# Fitting a minibinder to a PemK/MazF family toxin

The binder covers a surface made of a short helix, a loop and a strand, together with a second helix and the nearby end of the chain. This surface belongs to the target, a PemK/MazF family toxin from a type II toxin-antitoxin system of the Terrabacteria group.

Target sequence: MIRQGEIYLCKAIRSSGDTKKRPALVISEDRRNYYSSTVLIVPFTSRIDQLAATRVLISTGEGGLERDSVAMCDLITTVKQSLLERGPYGGAISRAALSKIQEGIMIAIGVY

The binder has 85 residues and faces the target with its first two helices and the loop between them.

Starting binder: MSKKELVDHYLEQASVVLSLLEEGKKSNTNLEILFMLDIFAHMILKKAPDNKELRELYDEVRAANEKADVQKLVAQFVKILKKMQ

Structure prediction before any mutation:
């Protein structure tokens, strides 16, 4: 079962224009993940120069990340669970890290 | 997030942004950096409304445009937040 806070390698999502696989955080909650063929994800980039109000630094080791990564909260999207491969990288990210990403999503949708 | 959590979080992010600006490695436009500071200051001021230094910086950021010295503004933000830790 895919759980909130886990990180998976996600296949490229053609509708987004993305051409490569990248790590993605599962942000949708466990009950939704269990009953749906889709999950909500937040993709990562390794480019720390992309830090912004909605692009949040997550440290090496969180969720099994091998390097400091930037959660792109403004790029939250729905993907079929079948697009998630090679994972989970580790256990769920810490509650502190999850809170930062949830805040980034709230900022992205104007709830602040 | 508590006031302490917000201060720690935004200080960490602003410190990395400041390093990148000092190295000439910014990926963000000046307006994007101003918006980031606007949001970060706003979020902290909601929980610490009587911080005069932060209020003054917030006002300066909101009055600024794309020609602002954003590195100076980020540095001031970092300095203020370090005092708040």
């Amino acid at each position: 079962m895919i759980r909130q806070g886990e990180i998976y390698l996600c296949k490229a999502i053609r509708s987004s224009g993305d051409t490569k696989k990248r790590p993605a955080l599962v942000i949708s909650e466990d009950r939704r993940n269990y009953y749906s063929s889709t999950v909500l994800i937040v993709p990562f980039t390794s480019r720390i120069d992309q830090l912004a109000a909605t692009r949040v630094l997550i440290s090496t080791g969180e969720g099994g990340l091998e390097r400091d990564s930037v959660a792109m909260c403004d790029l939250i999207t729905t993907v079929k669970q079948s697009l998630l491969e090679r994972g989970p990288y580790g256990g769920a990210i810490s509650r502190a890290a999850l809170s930062k990403i949830q805040e980034g999503i709230m900022i992205a949708i104007g709830v602040y | 997030m508590s006031k302490k959590e917000l201060v720690d979080h935004y200080l960490e992010q602003a410190s990395v942004v400041l390093s990148l600006l000092e190295e000439g490695k910014k990926s963000n436009t000046n307006l994007e950096i101003l918006f980031m500071l606007d949001i970060f200051a706003h979020m902290i001021l909601k929980k610490a409304p009587d911080n005069k230094e932060l209020r003054e910086l917030y006002d300066e950021v909101r009055a600024a445009n794309e020609k602002a010295d954003v590195q100076k503004l980020v540095a001031q933000f970092v300095k203020i937040l370090k005092k708040m830790q």

All structures and binding outcomes here are model predictions, so experiments might show something different. Each step edits the parent, meaning the best design so far, and is judged against it.

## The binder's loop and its flanking helices

Step 1. With K26Y, does the binder become less sticky toward the target?

Prediction: No, it becomes stickier, and K26Y is carried forward. The lysine in the binder's loop has no lasting partner, whereas tyrosine hydrogen-bonds to the backbone of target L51. Binder V17 and N28 also gain contacts with L51, and binder E32 meets target A52. The tyrosine may help seat this whole region.

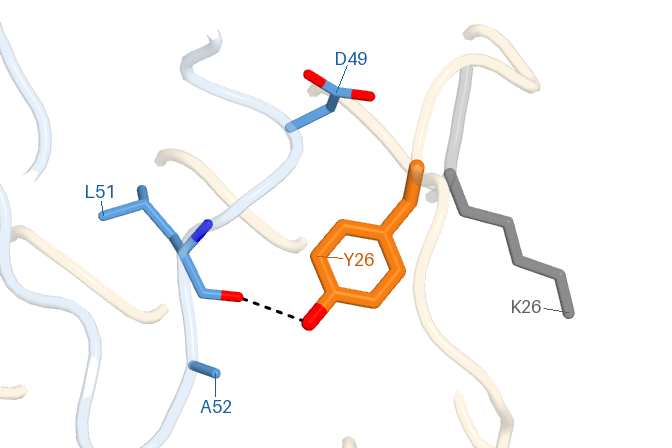
K26Y near target D49, L51 and A52, with the old side chain in gray, the new one in orange and target residues in blue. Here and below, any dashes link polar atoms that lie close in one sampled model; the description keeps to bonds found in a majority of the models.

Step 2. Does E12D/F40V reduce the binder's affinity for the target?

Prediction: Yes, it reduces the computed affinity, so the parent stays. On helix 1, E12 rests against target L57 and forms a salt bridge with target K100. On helix 2, F40 covers target A53. Both replacements are shorter and lose these contacts, suggesting inadequate reach, though their effects cannot be separated.

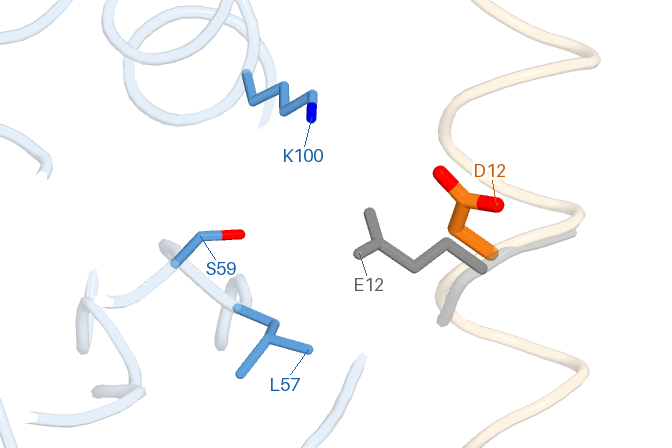
E12D with target L57, S59 and K100.

Step 3. With H42Y/K46T, is binding tightened or loosened?

Prediction: Greatly loosened, by the look of it, and the pair is dropped. On helix 2, tyrosine lies against target Y112 as H42 does, while threonine gives up K46's faint contact with the same residue. These small differences do not explain so large a loss.

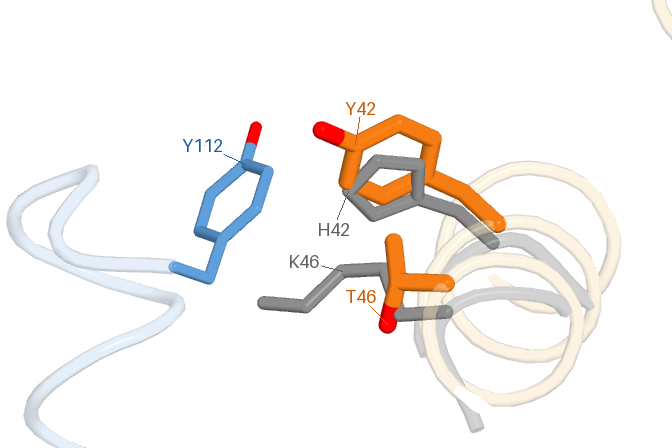
H42Y/K46T beside target Y112.

Step 4. Would E32R be a step backward for this binder?

Prediction: Yes, modelled binding worsens, and the parent stands. E32, on helix 2, touches target A52. Arginine finds no stable contact, and binder M36 loses target A53. A longer, oppositely charged side chain may sit poorly beside these small alanines.

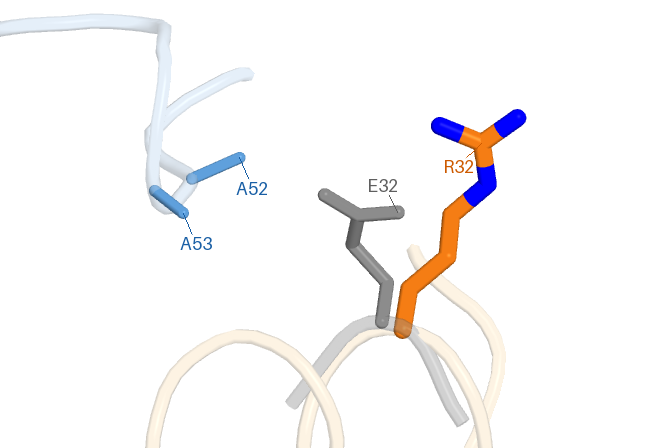
E32R with target A52 and A53.

## Helix 1 and the target backbone

Step 5. Would the Q13K variant be preferred over the parent for engaging the target?

Prediction: No, the parent is expected to bind far better and is kept. Binder Q13 hydrogen-bonds to the backbone of target A52 and L57. Its amide can both donate and accept hydrogen bonds, while lysine only donates. That may matter, but the variant cannot be placed reliably on the target, so its contacts are unknown.

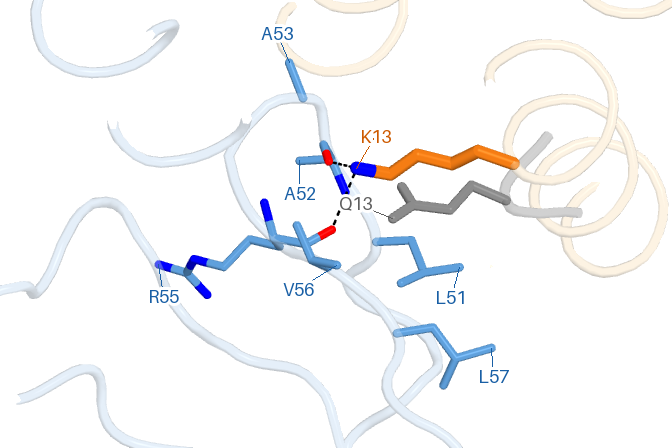
Q13K with target residues including A52, R55 and L57.

Step 6. If we introduce Q13V, does binding go down?

Prediction: Yes, it drops sharply, so Q13 stays. Valine only grazes target L51 and A52, and binder V17 loses its contact with L51. This short, nonpolar side chain cannot replace glutamine's hydrogen bonds to the backbone, which probably contributes to the loss.

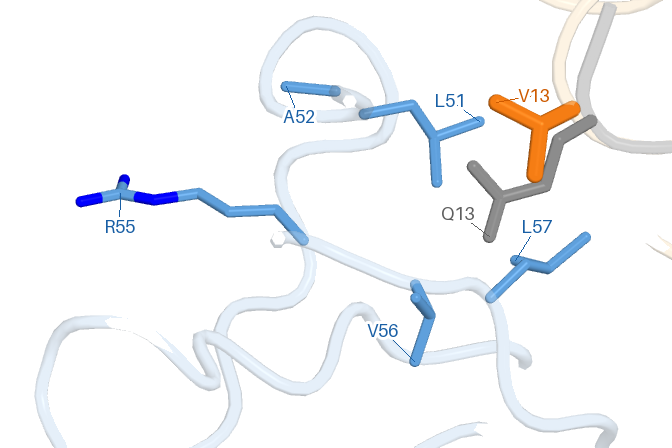
Q13V among target L51, A52, R55, V56 and L57.

## Around target Q50, K100 and Y112

Step 7. With H9A/N28K, does the binder become less sticky?

Prediction: No, it becomes stickier, and both edits join the parent. On helix 1, alanine keeps H9's contact with target K100. In the loop, N28's hydrogen bond to the target L51 backbone gives way to a lysine that lies along target Q50 and hydrogen-bonds to it. Binder Q13 gains contact with target L51 and a bond to the target R55 backbone.

These gains appear to outweigh placing K28 near the positive charge of target R55, along with losing binder E12's salt bridge and the contacts of binder E32 and F40. Neither edit can be credited alone.

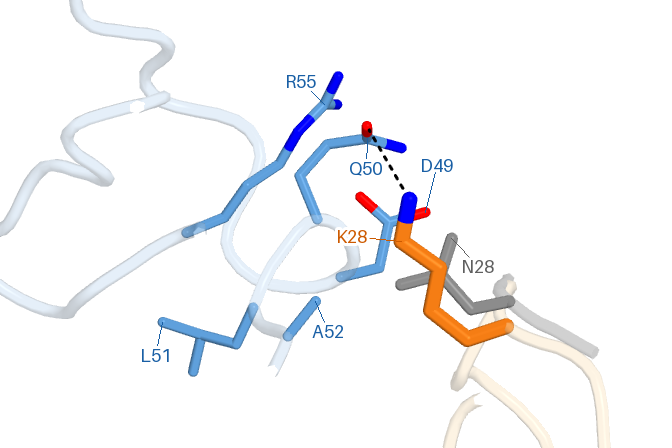
N28K with target residues including Q50, L51 and R55.

Step 8. Does H42F/R55Q reduce the binder's affinity?

Prediction: Yes, it reduces it, and neither edit is kept. Phenylalanine preserves H42's contact with target Y112. The binder's own position 55, on helix 3, makes no lasting contact before or after. Binder E12 even regains its salt bridge and binder M43 meets Y112, so the contacts leave the decline unexplained.

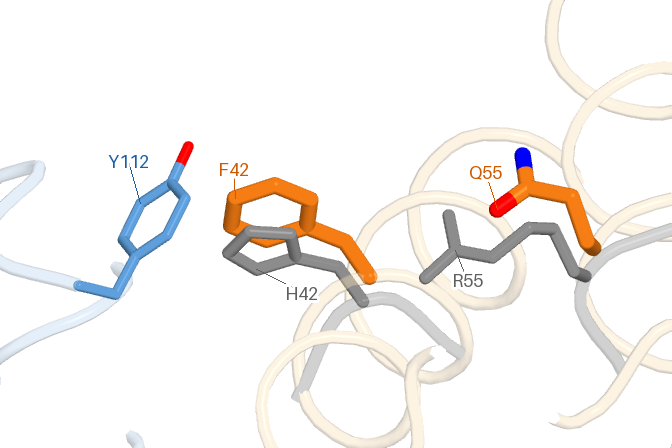
The binder edits H42F/R55Q, with target Y112.

Step 9. With A9V/K46R, is binding tightened or loosened?

Prediction: Seemingly neither, so the parent remains. Valine meets target K100 as alanine does, and arginine, like lysine, only brushes target Y112. Some contacts disappear elsewhere, including binder Q13's bond to the target L57 backbone, with no evident net cost.

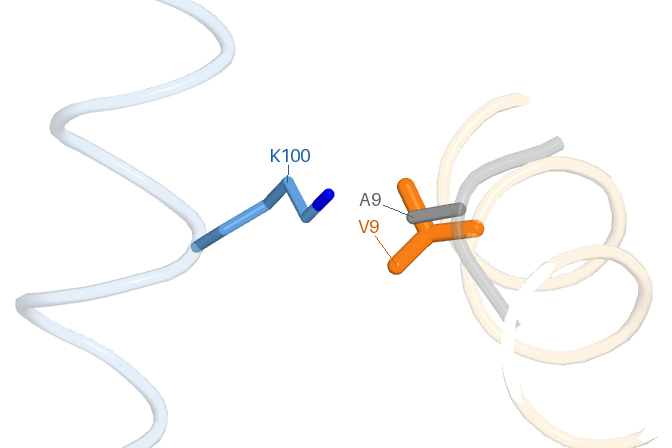
A9V beside target K100.

Step 10. Would L20Y/Y26N be a step backward?

Prediction: Yes, modelled binding worsens greatly, and the pair is discarded. On helix 1, Y20 keeps leucine's contact with target I48 and adds target D49. However, N26 loses the tyrosine's bond to the target L51 backbone, and binder V17, S27 and K28 also lose contacts. A less securely seated loop is a plausible cause, though either edit could contribute.

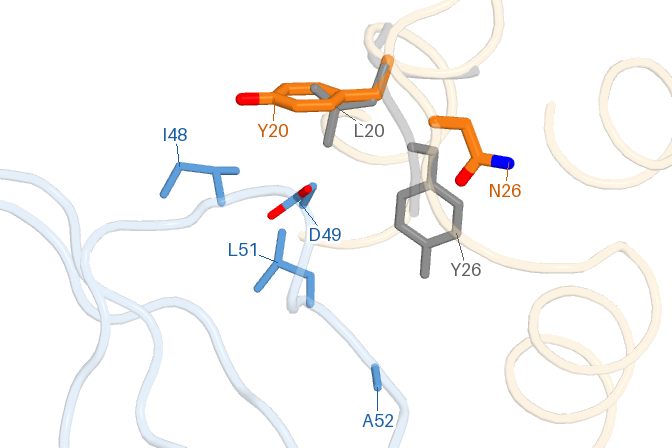
L20Y/Y26N with target I48, D49, L51 and A52.

Step 11. Would the V17L/K28H variant be preferred over the parent?

Prediction: No, the parent binds far better in the model and stays. Although larger, leucine loses V17's contact from helix 1 to target L51. Histidine exchanges K28's hold on target Q50 for a bond to the L51 backbone, and binder Q13 loses its bond to target L57. The fit around L51 may be sensitive to side-chain shape.

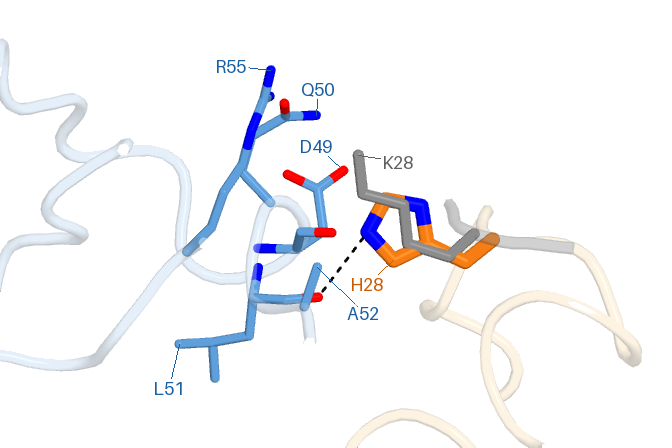
K28H with target residues including Q50, L51 and R55.

Step 12. If we introduce K28P/R62K, does binding go down?

Prediction: Yes, it drops, and the parent is retained. Proline cannot make K28's hydrogen bond to target Q50 and only skims that region, while binder S27 loses its bond to the target D49 backbone. Position 62, on helix 3, has no stable target contact either way, making proline the likelier, though unproven, cause.

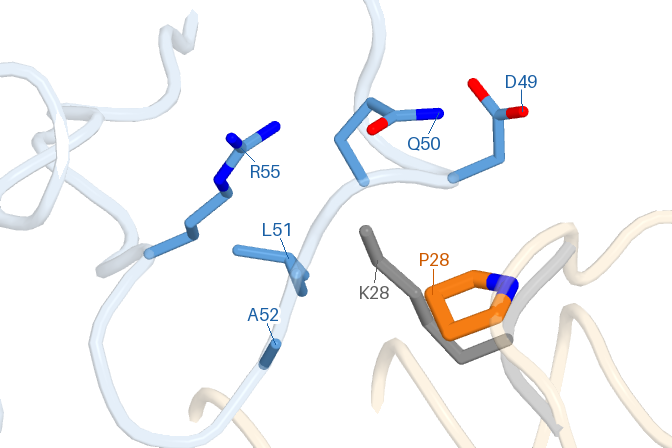
K28P with target residues including D49, Q50 and L51.

Step 13. With E5S/K25Y, does the binder become less sticky?

Prediction: Yes, less sticky, so both edits are left behind. Position 5, on helix 1, has no lasting partner in either form, and loop position 25 just grazes target D49 as lysine or tyrosine. The contacts offer no explanation.

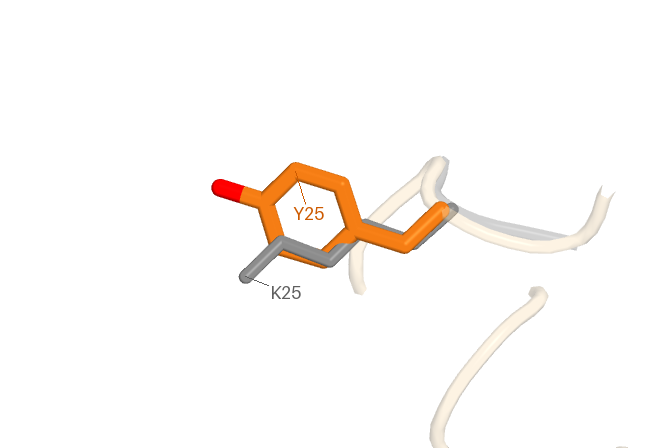
K25Y, with no target residue close enough to be drawn.

## The helical faces and the adjoining loop

Step 14. Does Y10H/E12S reduce the binder's affinity?

Prediction: Yes, the computed affinity falls, and the parent stays. On helix 1, histidine turns Y10's faint contact with target E103 into a hydrogen bond. Serine, however, loses E12's contact with target L57, and binder Q13 loses its bond there too. The new bond apparently does not make up for the losses.

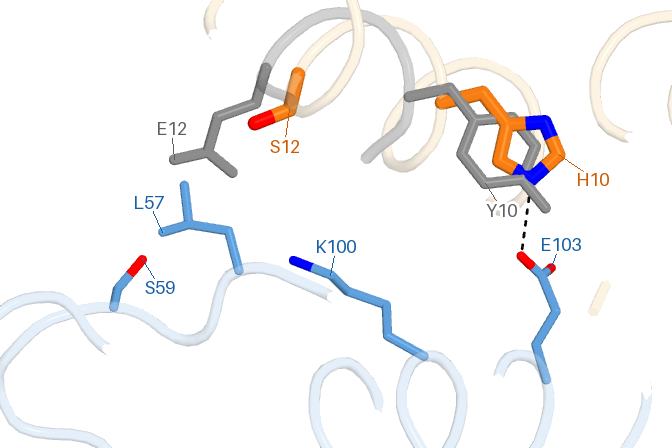
Y10H/E12S with target L57, S59, K100 and E103.

Step 15. With E12I/Q13R, is binding tightened or loosened?

Prediction: Much loosened, it appears, and neither edit is kept. Isoleucine loses E12's contact with target L57. Arginine touches target L51 and V56 and bonds to the backbone of target A52 and A53, but lacks Q13's bonds to target R55 and L57. Binder M1 and A9 also lose target K100, suggesting that helix 1 sits differently.

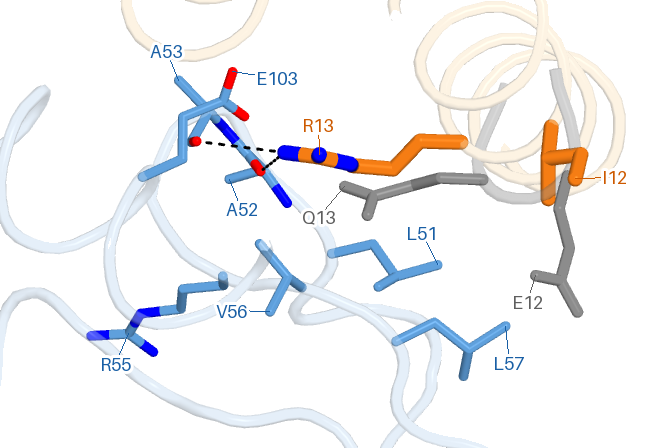
E12I/Q13R with target residues including A52, A53, V56 and L57.

Step 16. Would M43L/Q71E be a step backward?

Prediction: No, a step forward, and this variant becomes the parent. On helix 2, M43 touches target E103, whereas leucine also nestles against target I107 and Y112. Binder E12 recovers its salt bridge with target K100, and binder F40 again meets target A53. Position 71, on helix 4, makes no lasting contact either way. Leucine's branched, nonpolar shape plausibly suits this patch, although its effect is not isolated.

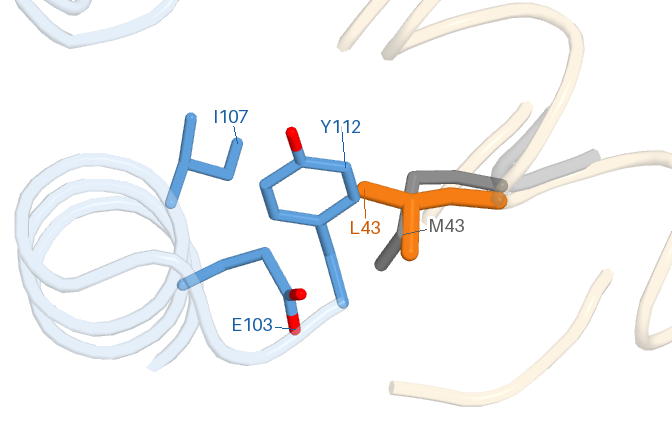
M43L with target E103, I107 and Y112.

Step 17. Would the Q13I variant be preferred over the parent?

Prediction: No, the parent is expected to bind better and is kept. Isoleucine rests against target L51 and V56 but cannot make glutamine's bonds to the backbone of target A52, R55 and L57. Binder V17 also loses L51. As with valine, nonpolar contact seems a poor substitute for the amide.

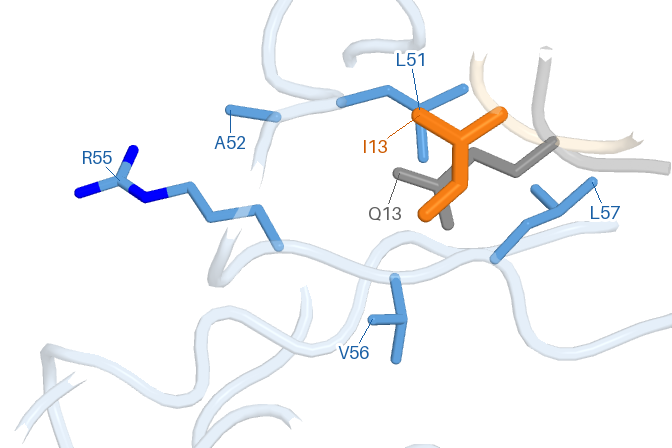
Q13I among target L51, A52, R55, V56 and L57.

Step 18. If we introduce Y26N alone, does binding go down?

Prediction: Yes, it drops, so Y26 stays. Asparagine loses both the contact with target D49 and the bond to the target L51 backbone, while binder S27 and K28 lose their bonds to target Q50. This supports the inference that tyrosine's reach and bulk help position the loop.

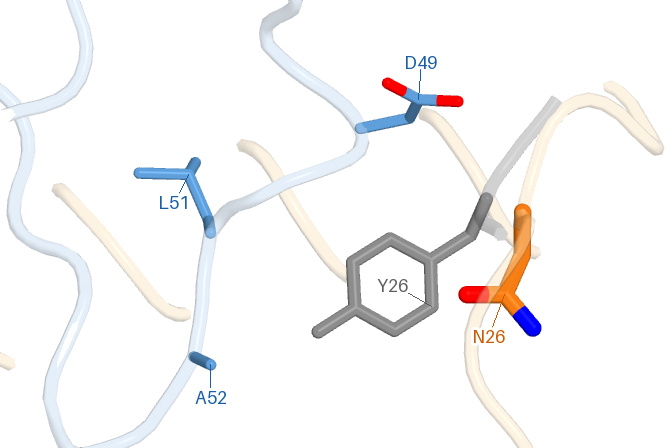
Y26N near target D49, L51 and A52.

## The interface as a whole

The best design carries H9A/K26Y/N28K/M43L/Q71E. It is predicted to bind far better than the starting design, and its interface is modelled with confidence.

Final binder: MSKKELVDAYLEQASVVLSLLEEGKYSKTNLEILFMLDIFAHLILKKAPDNKELRELYDEVRAANEKADVEKLVAQFVKILKKMQ

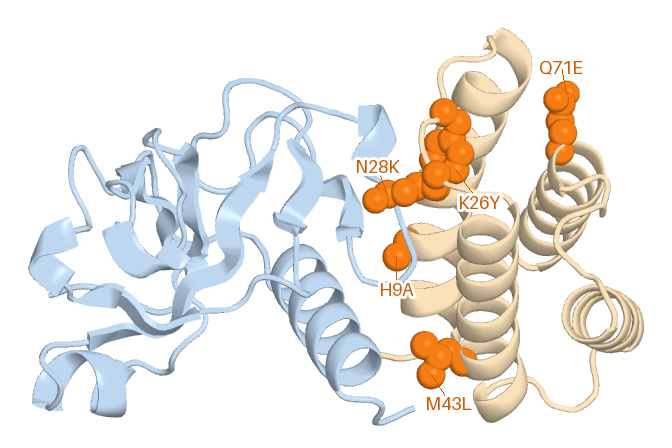
The final complex, with the target in pale blue, the binder in pale orange and side chains that differ from the start as orange spheres.

The predictions favor a binder that hydrogen-bonds to the target's backbone from L51 to L57. The clearest evidence is for glutamine at binder position 13 and tyrosine at 26, both tested by single edits. Beside the tyrosine, binder S27 and K28 supply polar contacts with target D49 and Q50, though K28 is favored only as part of a pair with A9.

Around these bonds, the favored design places nonpolar side chains: binder V16 and V17 against target L51, binder F35, M36 and F40 over target A53, and binder I39 and L43 against target I107 and Y112. Binder E12 reaches target L57 and K100, while position 9 appears to accept alanine or valine.

The predictions argue against branched nonpolar or positively charged residues at binder position 13, lysine or asparagine at 26, and arginine at 32. Less directly, through paired edits, they disfavor replacing binder E12, putting histidine or proline at 28, and exchanging binder H42 for a larger aromatic ring.